The target is a PAS domain-containing protein from Ferrovibrio.

Target sequence: MSQIESILQTVHAPMLRAFVTHWYAQRGANLVTRRADFETFRFAPLLPHIFLYDYDSRTRNLTLRLAGEEIRRMLPNSVAGTPLDRIMPARALPEVLARYRRVCEQPAIGLAAGRVFLSLGGSGVGERLLLPLADANGRVHQMLGATLYQIGETPEAGGTFASEDVETIFFPLQKPSEAE

Starting minibinder: MTLKEYLRREFEERLKDDDDVTPEDIERMTEKLLTFIQESGENPSDSALARMLDFAAAQLRDVREERRRQ

This is the structural model for those sequences.
């Protein structure tokens, strides 16, 4: 089974399946899709749910570049130029930072399902996809994410999402020739 | 005003403070977005179009910043 087939067995939302499929196809021969090769505007219904962070490999910190309005509604400090530690609640930050670093550094695709926004006092049940993006030299310098959720649904309604945050599943990236 | 002229104007406004962005860059991105909208066969709502413009401008800004650092 190819790596993309394994990812698609885990990603359920149709818009996220299309998003990751396009990201994967745009890799060409590269390990990680380049920022220049990924046109997010093609995914219009998903844009409110997209967020983009700059990743600084020297400091291992992330700074917000752009966030859709649904992300800004859930994380109100999501303004361009804001560091991750000023966006995430202190109790969530260590885990979020570790996940974002792993996506950028391994590199890997991250996928989570379940309770995806706990910081705002409510439950959002849905899916989150995390994708690295590279510069022209193949170095990861950004992380692109998308979170789809249903506000107001209780954790028990989904069954598989009734507990606390579901662990992020990571798919370590393999060069296209090795993954085929 | 044509859709193309509208898109160009909207990119120019969003990127007015980005010194590294050229008129050729804006024209190329305008044509990409225009082609995508025409091929979709549907006219996006004003809010959807604004989001498309925001995200396309952000991509162009990021690519130009990468080139400047190189």
């Amino acid at each position: 089974m190819s790596q993309i087939e394994s990812i698609l067995q885990t990603v359920h939302a149709p818009m996220l399946r299309a998003f990751v499929t396009h990201w994967y196809a745009q890799r060409g021969a590269n390990l990680v899709t380049r920022r220049a090769d990924f046109e997010t505007f093609r995914f219009a219904p998903l844009l409110p749910h997209i967020f983009l962070y700059d990743y600084d490999s020297r400091t291992r910190n992330l700074t917000l570049r752009l966030a859709g309005e649904e992300i800004r509604r859930m994380l109100p400090n999501s303004v361009a130029g804001t560091p991750l530690d000023r966006i995430m609640p202190a109790r969530a930050l260590p885990e979020v930072l570790a996940r974002y670093r792993r996506v950028c550094e391994q590199p890997a695709i991250g996928l989570a399902a379940g309770r995806v926004f706990l910081s705002l006092g409510g439950s959002g049940v849905g899916e989150r996809l995390l994708l690295p993006l590279a510069d022209a030299n193949g170095r990861v310098h950004q992380m692109l994410g998308a979170t789809l959720y249903q506000i107001g649904e209780t954790p028990e309604a989904g069954g598989t999402f009734a507990s606390e945050d579901v662990e992020t599943i990571f798919f370590p990236l393999q060069k296209p020739s090795e993954a085929e | 005003m044509t859709l193309k002229e509208y898109l160009r104007r909207e990119f120019e406004e969003r990127l007015k403070d980005d010194d590294d962005v050229t008129p050729e860059d804006i024209e190329r991105m305008t044509e990409k977005l225009l082609t995508f909208i025409q091929e979709s066969g549907e006219n996006p709502s004003d809010s959807a179009l604004a989001r498309m413009l925001d995200f396309a401008a952000a991509q162009l800004r990021d690519v130009r910043e990468e080139r400047r650092r190189q």

All structures and effects on binding described here come from computation, not experiment.

## Variant 1: positions 36, 46 and 63

The binder receives histidine in place of Phe36, leucine in place of Asp46 and isoleucine in place of Val63. Phe36 rests on target Phe41 and Arg42, Val63 meets target Ala36, and Asp46 has no steady partner.

This variant is expected to be a stronger binder than the start and becomes the current lead. His36 and Ile63 keep the same partners and Leu46 finds none, so the contacts do not explain the gain.

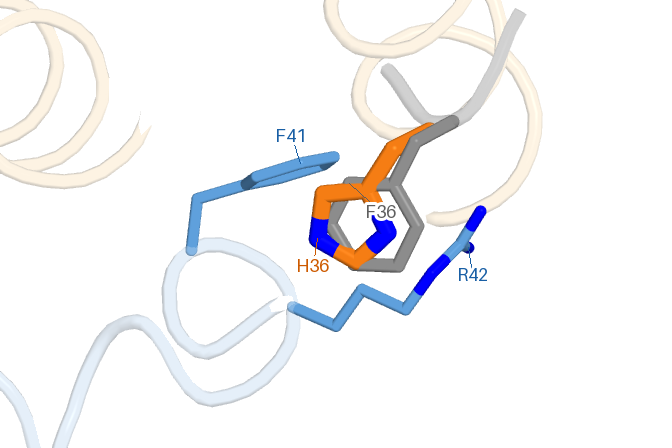
Histidine (orange) in place of binder Phe36 (gray), with target Phe41 and Arg42 (blue). Throughout, dashed lines are the polar contacts of just the one model drawn; the description keeps to bonds found in a majority of the models.

## Variant 2: positions 36, 51 and 69

The mutations are isoleucine in place of His36, asparagine in place of Arg51 and threonine in place of Arg69. His36 covers target Phe41 and Arg42, while Arg69 grazes target His141. Arg51 lies along target Leu47 and Pro48 and forms a salt bridge with Glu69.

Predicted binding is about unchanged, so the current lead stays. Ile36 keeps both neighbors, and Asn51 touches target Leu47 and hydrogen-bonds to Glu69, perhaps partly replacing the bridge.

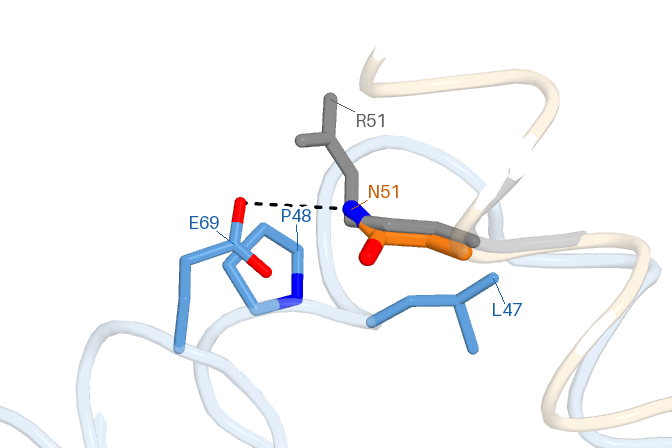
Asparagine in place of binder Arg51, with target Leu47, Pro48 and Glu69.

## Variant 3: positions 29, 36 and 56

Lysine goes in place of Met29, aspartate in place of His36 and tyrosine in place of Ala56. All three old residues touch target Phe41, Met29 only faintly.

The combination is computed to be strongly unfavorable and is dropped. No reliable complex emerges. Charges near the target's aromatic ring, or crowding by tyrosine, could be responsible.

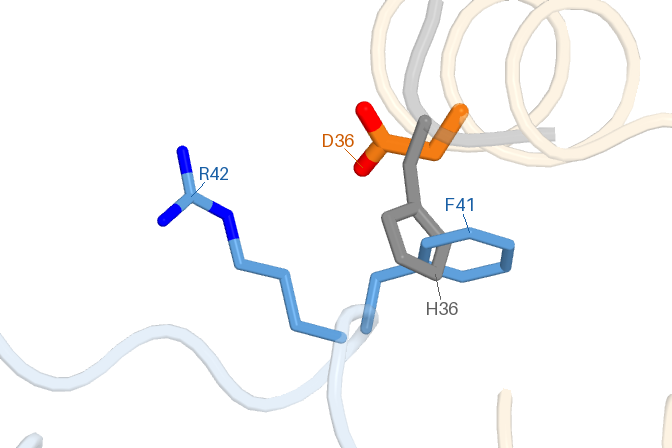
Aspartate in place of binder His36, with target Phe41 and Arg42.

## Variant 4: positions 36, 58 and 63

This variant has glycine in place of His36, leucine in place of Ala58 and leucine in place of Ile63. His36 sits against target Phe41 and Arg42, Ala58 brushes target Arg35 and Leu66, and Ile63 meets target Ala36.

It is expected to be a much weaker binder than the current lead. The binder shifts, separating its Leu33 from target Phe41 and its Arg51 from target Leu47. Glycine plausibly removes support and loosens the second helix.

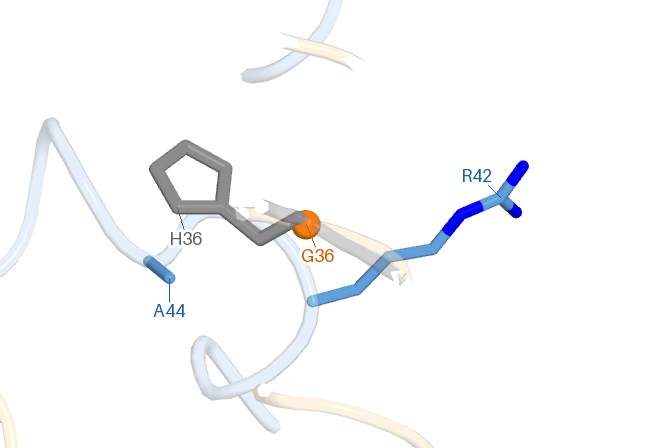
Glycine in place of binder His36 near target Arg42 and Ala44, with the old binder overlaid on the new pose.

## Variant 5: positions 51, 52 and 55

The third helix takes lysine in place of Arg51, glutamate in place of Met52 and methionine in place of Phe55. On the target, Arg51 contacts Leu47, Pro48 and Glu69; Met52 contacts Phe41 and Ala44; and Phe55 contacts Leu47, Ile50 and Leu66.

These mutations are expected to hurt greatly and are discarded. The binder cannot be placed with confidence, possibly because it loses a ring and gains a charge against a largely hydrophobic surface.

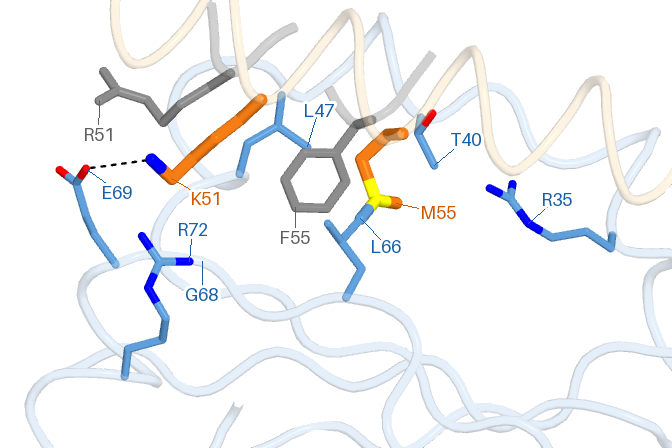
Methionine in place of binder Phe55 and lysine in place of Arg51, with target Leu47, Leu66 and Glu69.

## Variant 6: positions 52 and 55

Glutamate in place of Met52 now comes with alanine in place of Phe55. Together the old residues cover target Phe41, Ala44, Leu47, Ile50 and Leu66.

The pair is computed to be unfavorable, and the current lead stands. Glu52 keeps only target Ala44, while Ala55 touches target Phe41 and Leu47 but misses Ile50 and Leu66. Reduced hydrophobic packing is a likely cost.

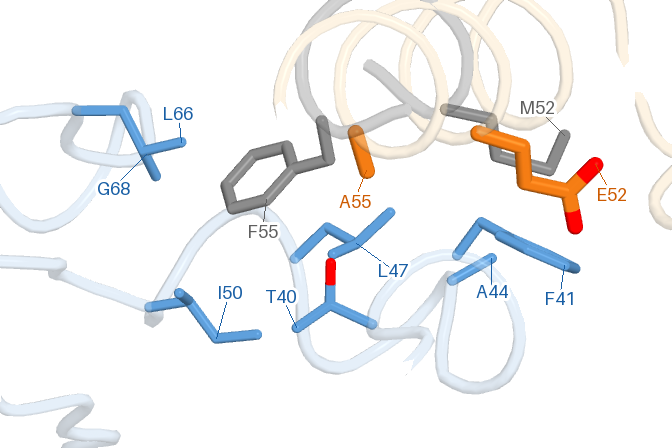
Alanine in place of binder Phe55 and glutamate in place of Met52, with target Phe41, Ala44, Leu47, Ile50 and Leu66.

## Variant 7: positions 32, 59 and 63

Phenylalanine goes in place of Lys32, leucine in place of Gln59 and phenylalanine in place of Ile63. Lys32 pairs with target Glu39, Gln59 hydrogen-bonds to the target backbone at Ala36 and Phe38, and Ile63 touches target Ala36.

The result is expected to be a far weaker binder and is set aside. The new side chains all reach target Phe41, but the binder moves and its Leu33 and His36 lose that ring. The lost polar contacts may have held it in register.

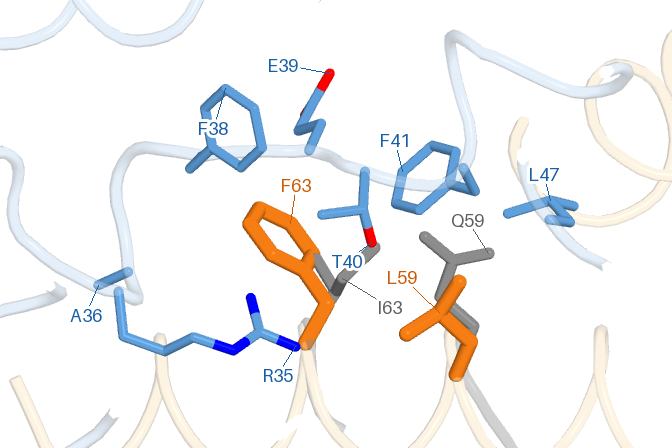
Leucine in place of binder Gln59 and phenylalanine in place of Ile63 near target Ala36, Phe38 and Phe41, with the old binder overlaid on the new pose.

## Variant 8: positions 48 and 55

The mutations are threonine in place of Ala48, which has no steady contact, and histidine in place of Phe55, which lies against target Leu47, Ile50 and Leu66.

They are computed to be favorable, making this the current lead. His55 keeps those partners, reaches target Phe41 and hydrogen-bonds to Thr40, while Thr48 only skims target Ala44. A ring with a polar edge seems to suit this site, though neither mutation is tested alone.

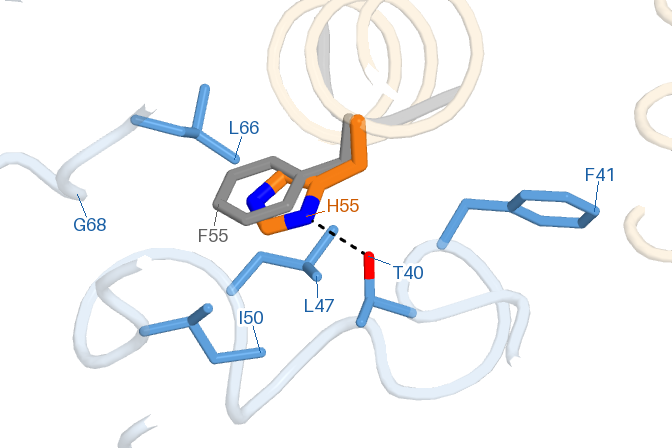
Histidine in place of binder Phe55, with target Thr40, Phe41, Leu47, Ile50 and Leu66.

## Variant 9: positions 32 and 65

Glutamine goes in place of Lys32 and aspartate in place of Glu65. The old residues form salt bridges with target Glu39 and Arg65, respectively.

The computed effect is roughly neutral, and neither is kept. Asp65 preserves its bridge, while Gln32 hardly reaches the target, suggesting that the bridge to Glu39 contributes little by itself.

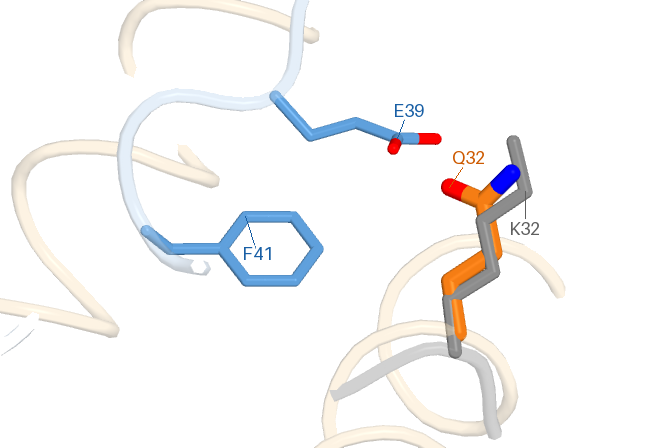
Glutamine in place of binder Lys32, with target Glu39 and Phe41.

## Variant 10: positions 51, 58 and 66

This variant carries lysine in place of Arg51, leucine in place of Ala58 and tyrosine in place of Glu66. Arg51 pairs with target Glu69 and Ala58 grazes target Arg35. Glu66 touches target Asp135 and hydrogen-bonds to the Ala136 backbone.

It is expected to bind about as well as the current lead, which stays. Lys51 keeps the salt bridge, Leu58 meets target Arg65 and Leu66, and Tyr66 hydrogen-bonds to target Asp135 instead of Ala136. Gains and losses may cancel.

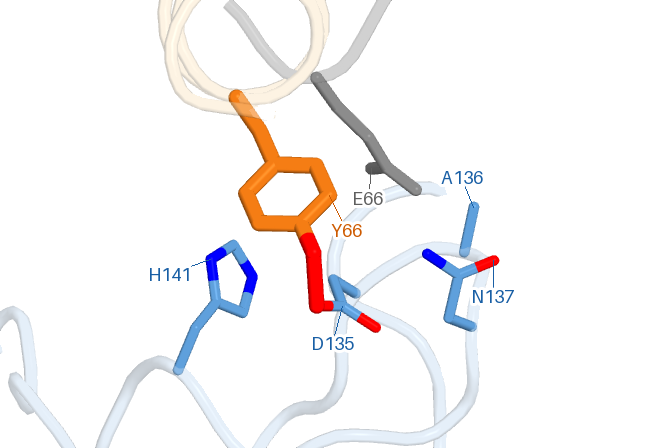
Tyrosine in place of binder Glu66, with target Asp135, Ala136, Asn137 and His141.

## Variant 11: positions 32, 61 and 66

The binder takes glutamate in place of Lys32, glutamate in place of Arg61 and glutamine in place of Glu66. On the target, Lys32 pairs with Glu39, Arg61 brushes Arg65, and Glu66 meets Asp135 and Ala136.

The set is expected to hurt and is not adopted. Glu32 faces target Glu39, probably causing repulsion. Glu61 bridges to target Arg65, but binder Glu65 loses that same partner. Gln66 adds a hydrogen bond to target His141.

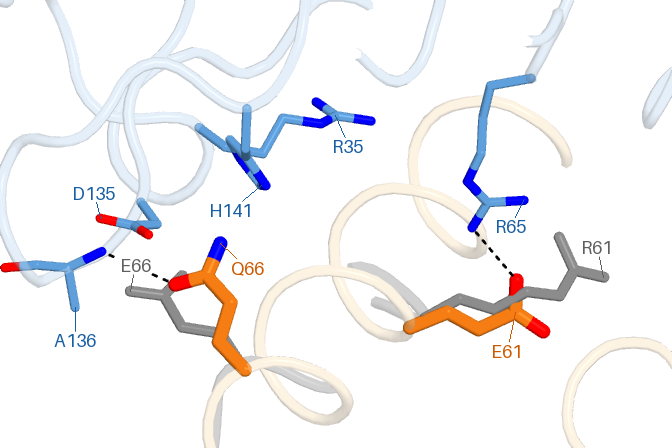
Glutamine in place of binder Glu66 and glutamate in place of Arg61, with target Arg65, Asp135, Ala136 and His141.

## Variant 12: positions 51, 55 and 59

Asparagine goes in place of Arg51, aspartate in place of His55 and tyrosine in place of Gln59. Arg51 pairs with target Glu69, His55 sits among target Thr40, Leu47, Ile50 and Leu66, and Gln59 bonds to the target backbone at Arg35, Ala36 and Phe38.

Against the current lead, this is computed to be highly unfavorable. Asp55 still bonds to target Thr40 but loses Ile50, and Tyr59 retains a backbone bond only to target Ala36. Burying an acid and losing glutamine's hydrogen bonds may both contribute.

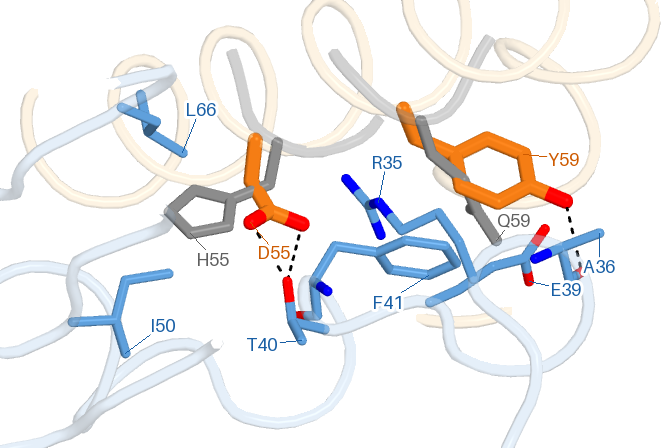
Aspartate in place of binder His55 and tyrosine in place of Gln59, with target Arg35, Ala36, Thr40, Phe41 and Ile50.

## Variant 13: positions 51, 58 and 70

The mutations are glutamate in place of Arg51, aspartate in place of Ala58 and arginine in place of Gln70. Arg51 bridges to target Glu69, while Ala58 and Gln70 lightly touch target Arg35 and Ala136, respectively.

This variant is expected to be a weaker binder and is dropped. Glu51 cannot keep the salt bridge. Asp58 pairs with target Arg35 and Arg65, but binder Asp62 loses both, so the added acid appears merely to compete with its neighbor.

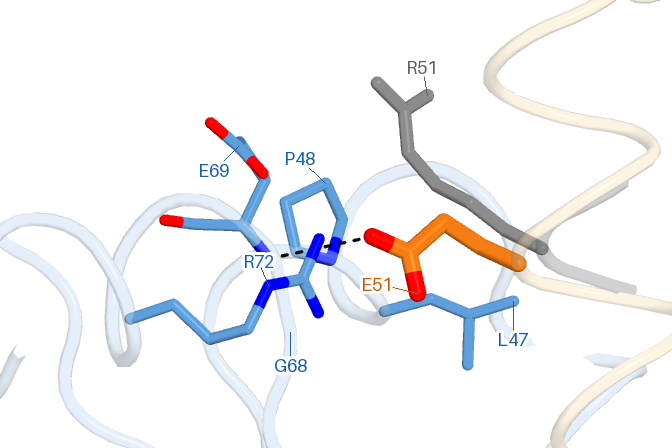
Glutamate in place of binder Arg51, with target Leu47, Pro48 and Glu69.

## Variant 14: positions 36 and 52

Isoleucine in place of His36 accompanies phenylalanine in place of Met52. His36 rests on target Phe41 and Arg42, and Met52 now only skims target Phe41, Ala44 and Leu47.

The pair is expected to hurt, leaving the current lead unchanged. Ile36 keeps its partners and Phe52 settles against target Phe41 and Ala44, but binder Gln59 loses its bond to target Arg35. Since Ile36 is tolerated in variant 2, the bulky Phe52 is the likelier cause.

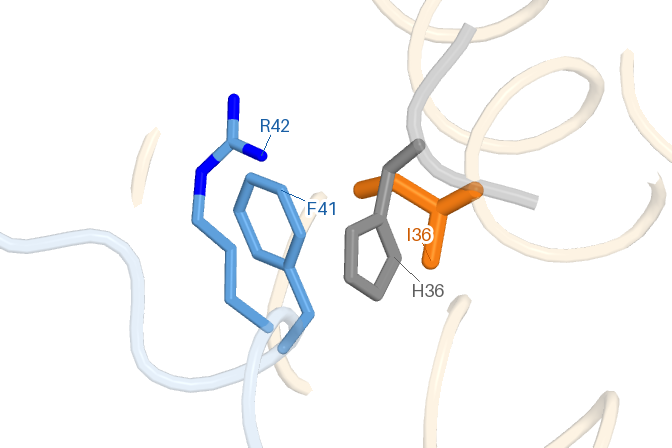
Isoleucine in place of binder His36, with target Phe41 and Arg42.

## Variant 15: positions 36, 51 and 55

Phenylalanine returns in place of both His36 and His55, with glutamate in place of Arg51. On the target, His36 touches Phe41 and Arg42, His55 bonds to Thr40, and Arg51 pairs with Glu69.

The changes are computed to be unfavorable and are not kept. Phe36 has the same neighbors, Phe55 lacks the hydrogen bond, and Glu51 brings negative charge close to target Glu69. Either of the latter two could explain the decline.

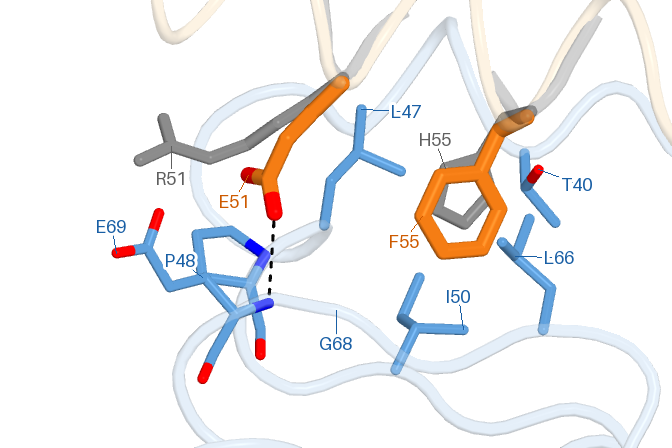
Phenylalanine in place of binder His55 and glutamate in place of Arg51, with target Thr40, Leu47, Leu66 and Glu69.

## Variant 16: positions 33, 51 and 65

Lysine goes in place of Leu33, proline in place of Arg51 and aspartate in place of Glu65. Leu33 leans on target Phe41, while Arg51 and Glu65 pair with target Glu69 and Arg65.

This is expected to be a much weaker binder than the current lead. Its placement is too uncertain to assign contacts. Proline probably disrupts the third helix, and lysine is a poor match for leucine's hydrophobic site.

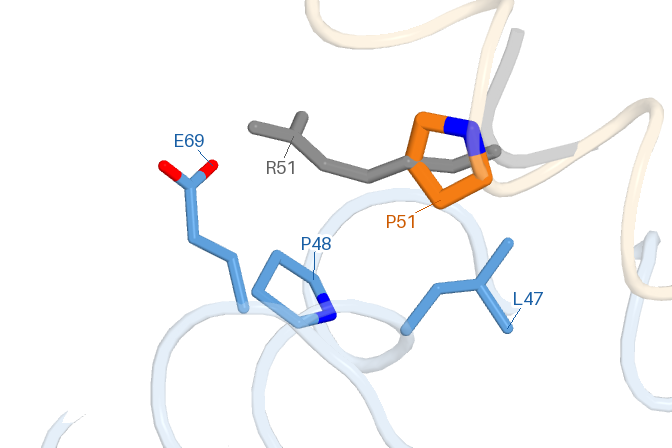
Proline in place of binder Arg51, with target Leu47, Pro48 and Glu69.

## Variant 17: positions 44, 52 and 58

The binder receives tyrosine in place of Pro44, glutamine in place of Met52 and valine in place of Ala58. Pro44, in a loop, has no steady partner. Met52 grazes target Phe41, Ala44 and Leu47, and Ala58 grazes target Arg35.

These mutations are expected to help and pass into the current lead. Tyr44 reaches target Ala44, and Val58 meets target Arg65 and Leu66. Gln52 lies against target Phe41 and Leu47 and hydrogen-bonds to the Phe41 backbone. Any of these contacts could contribute.

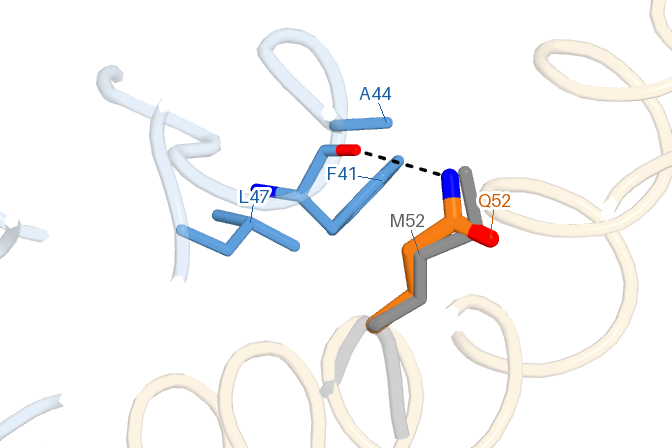
Glutamine in place of binder Met52, with target Phe41, Ala44 and Leu47.

## What the predictions favor

The best design is variant 17, which retains the mutations of variants 1 and 8 and is expected to be a far stronger binder than the start.

Final sequence: MTLKEYLRREFEERLKDDDDVTPEDIERMTEKLLTHIQESGENYSLSTLARQLDHAAVQLRDIREERRRQ

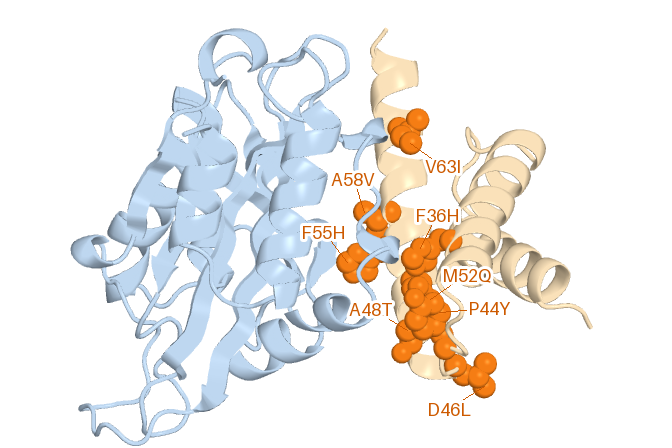
The final complex, with the target pale blue, the binder pale orange and side chains that differ from the start as orange spheres.

The predictions favor surrounding target Phe41 with uncharged binder residues: hydrophobic Leu33, a sizable side chain such as His36, small Ala56, and Gln52 reaching the backbone. Binder position 55 suits a ring that covers target Leu47, Ile50 and Leu66 while hydrogen-bonding to Thr40. Position 59 suits glutamine, whose amide engages the target backbone at Arg35, Ala36 and Phe38.

Around this center, they favor arginine or lysine at binder position 51 opposite target Glu69, with asparagine tolerated, and acids at 62 and 65 facing the target's Arg35 and Arg65 patch. They disfavor acids at binder positions 32, 36, 51, 52 and 55, replacing Gln59 with leucine or tyrosine, and glycine or proline in the contacting helices. Because the mutations come in groups, each preference remains an inference.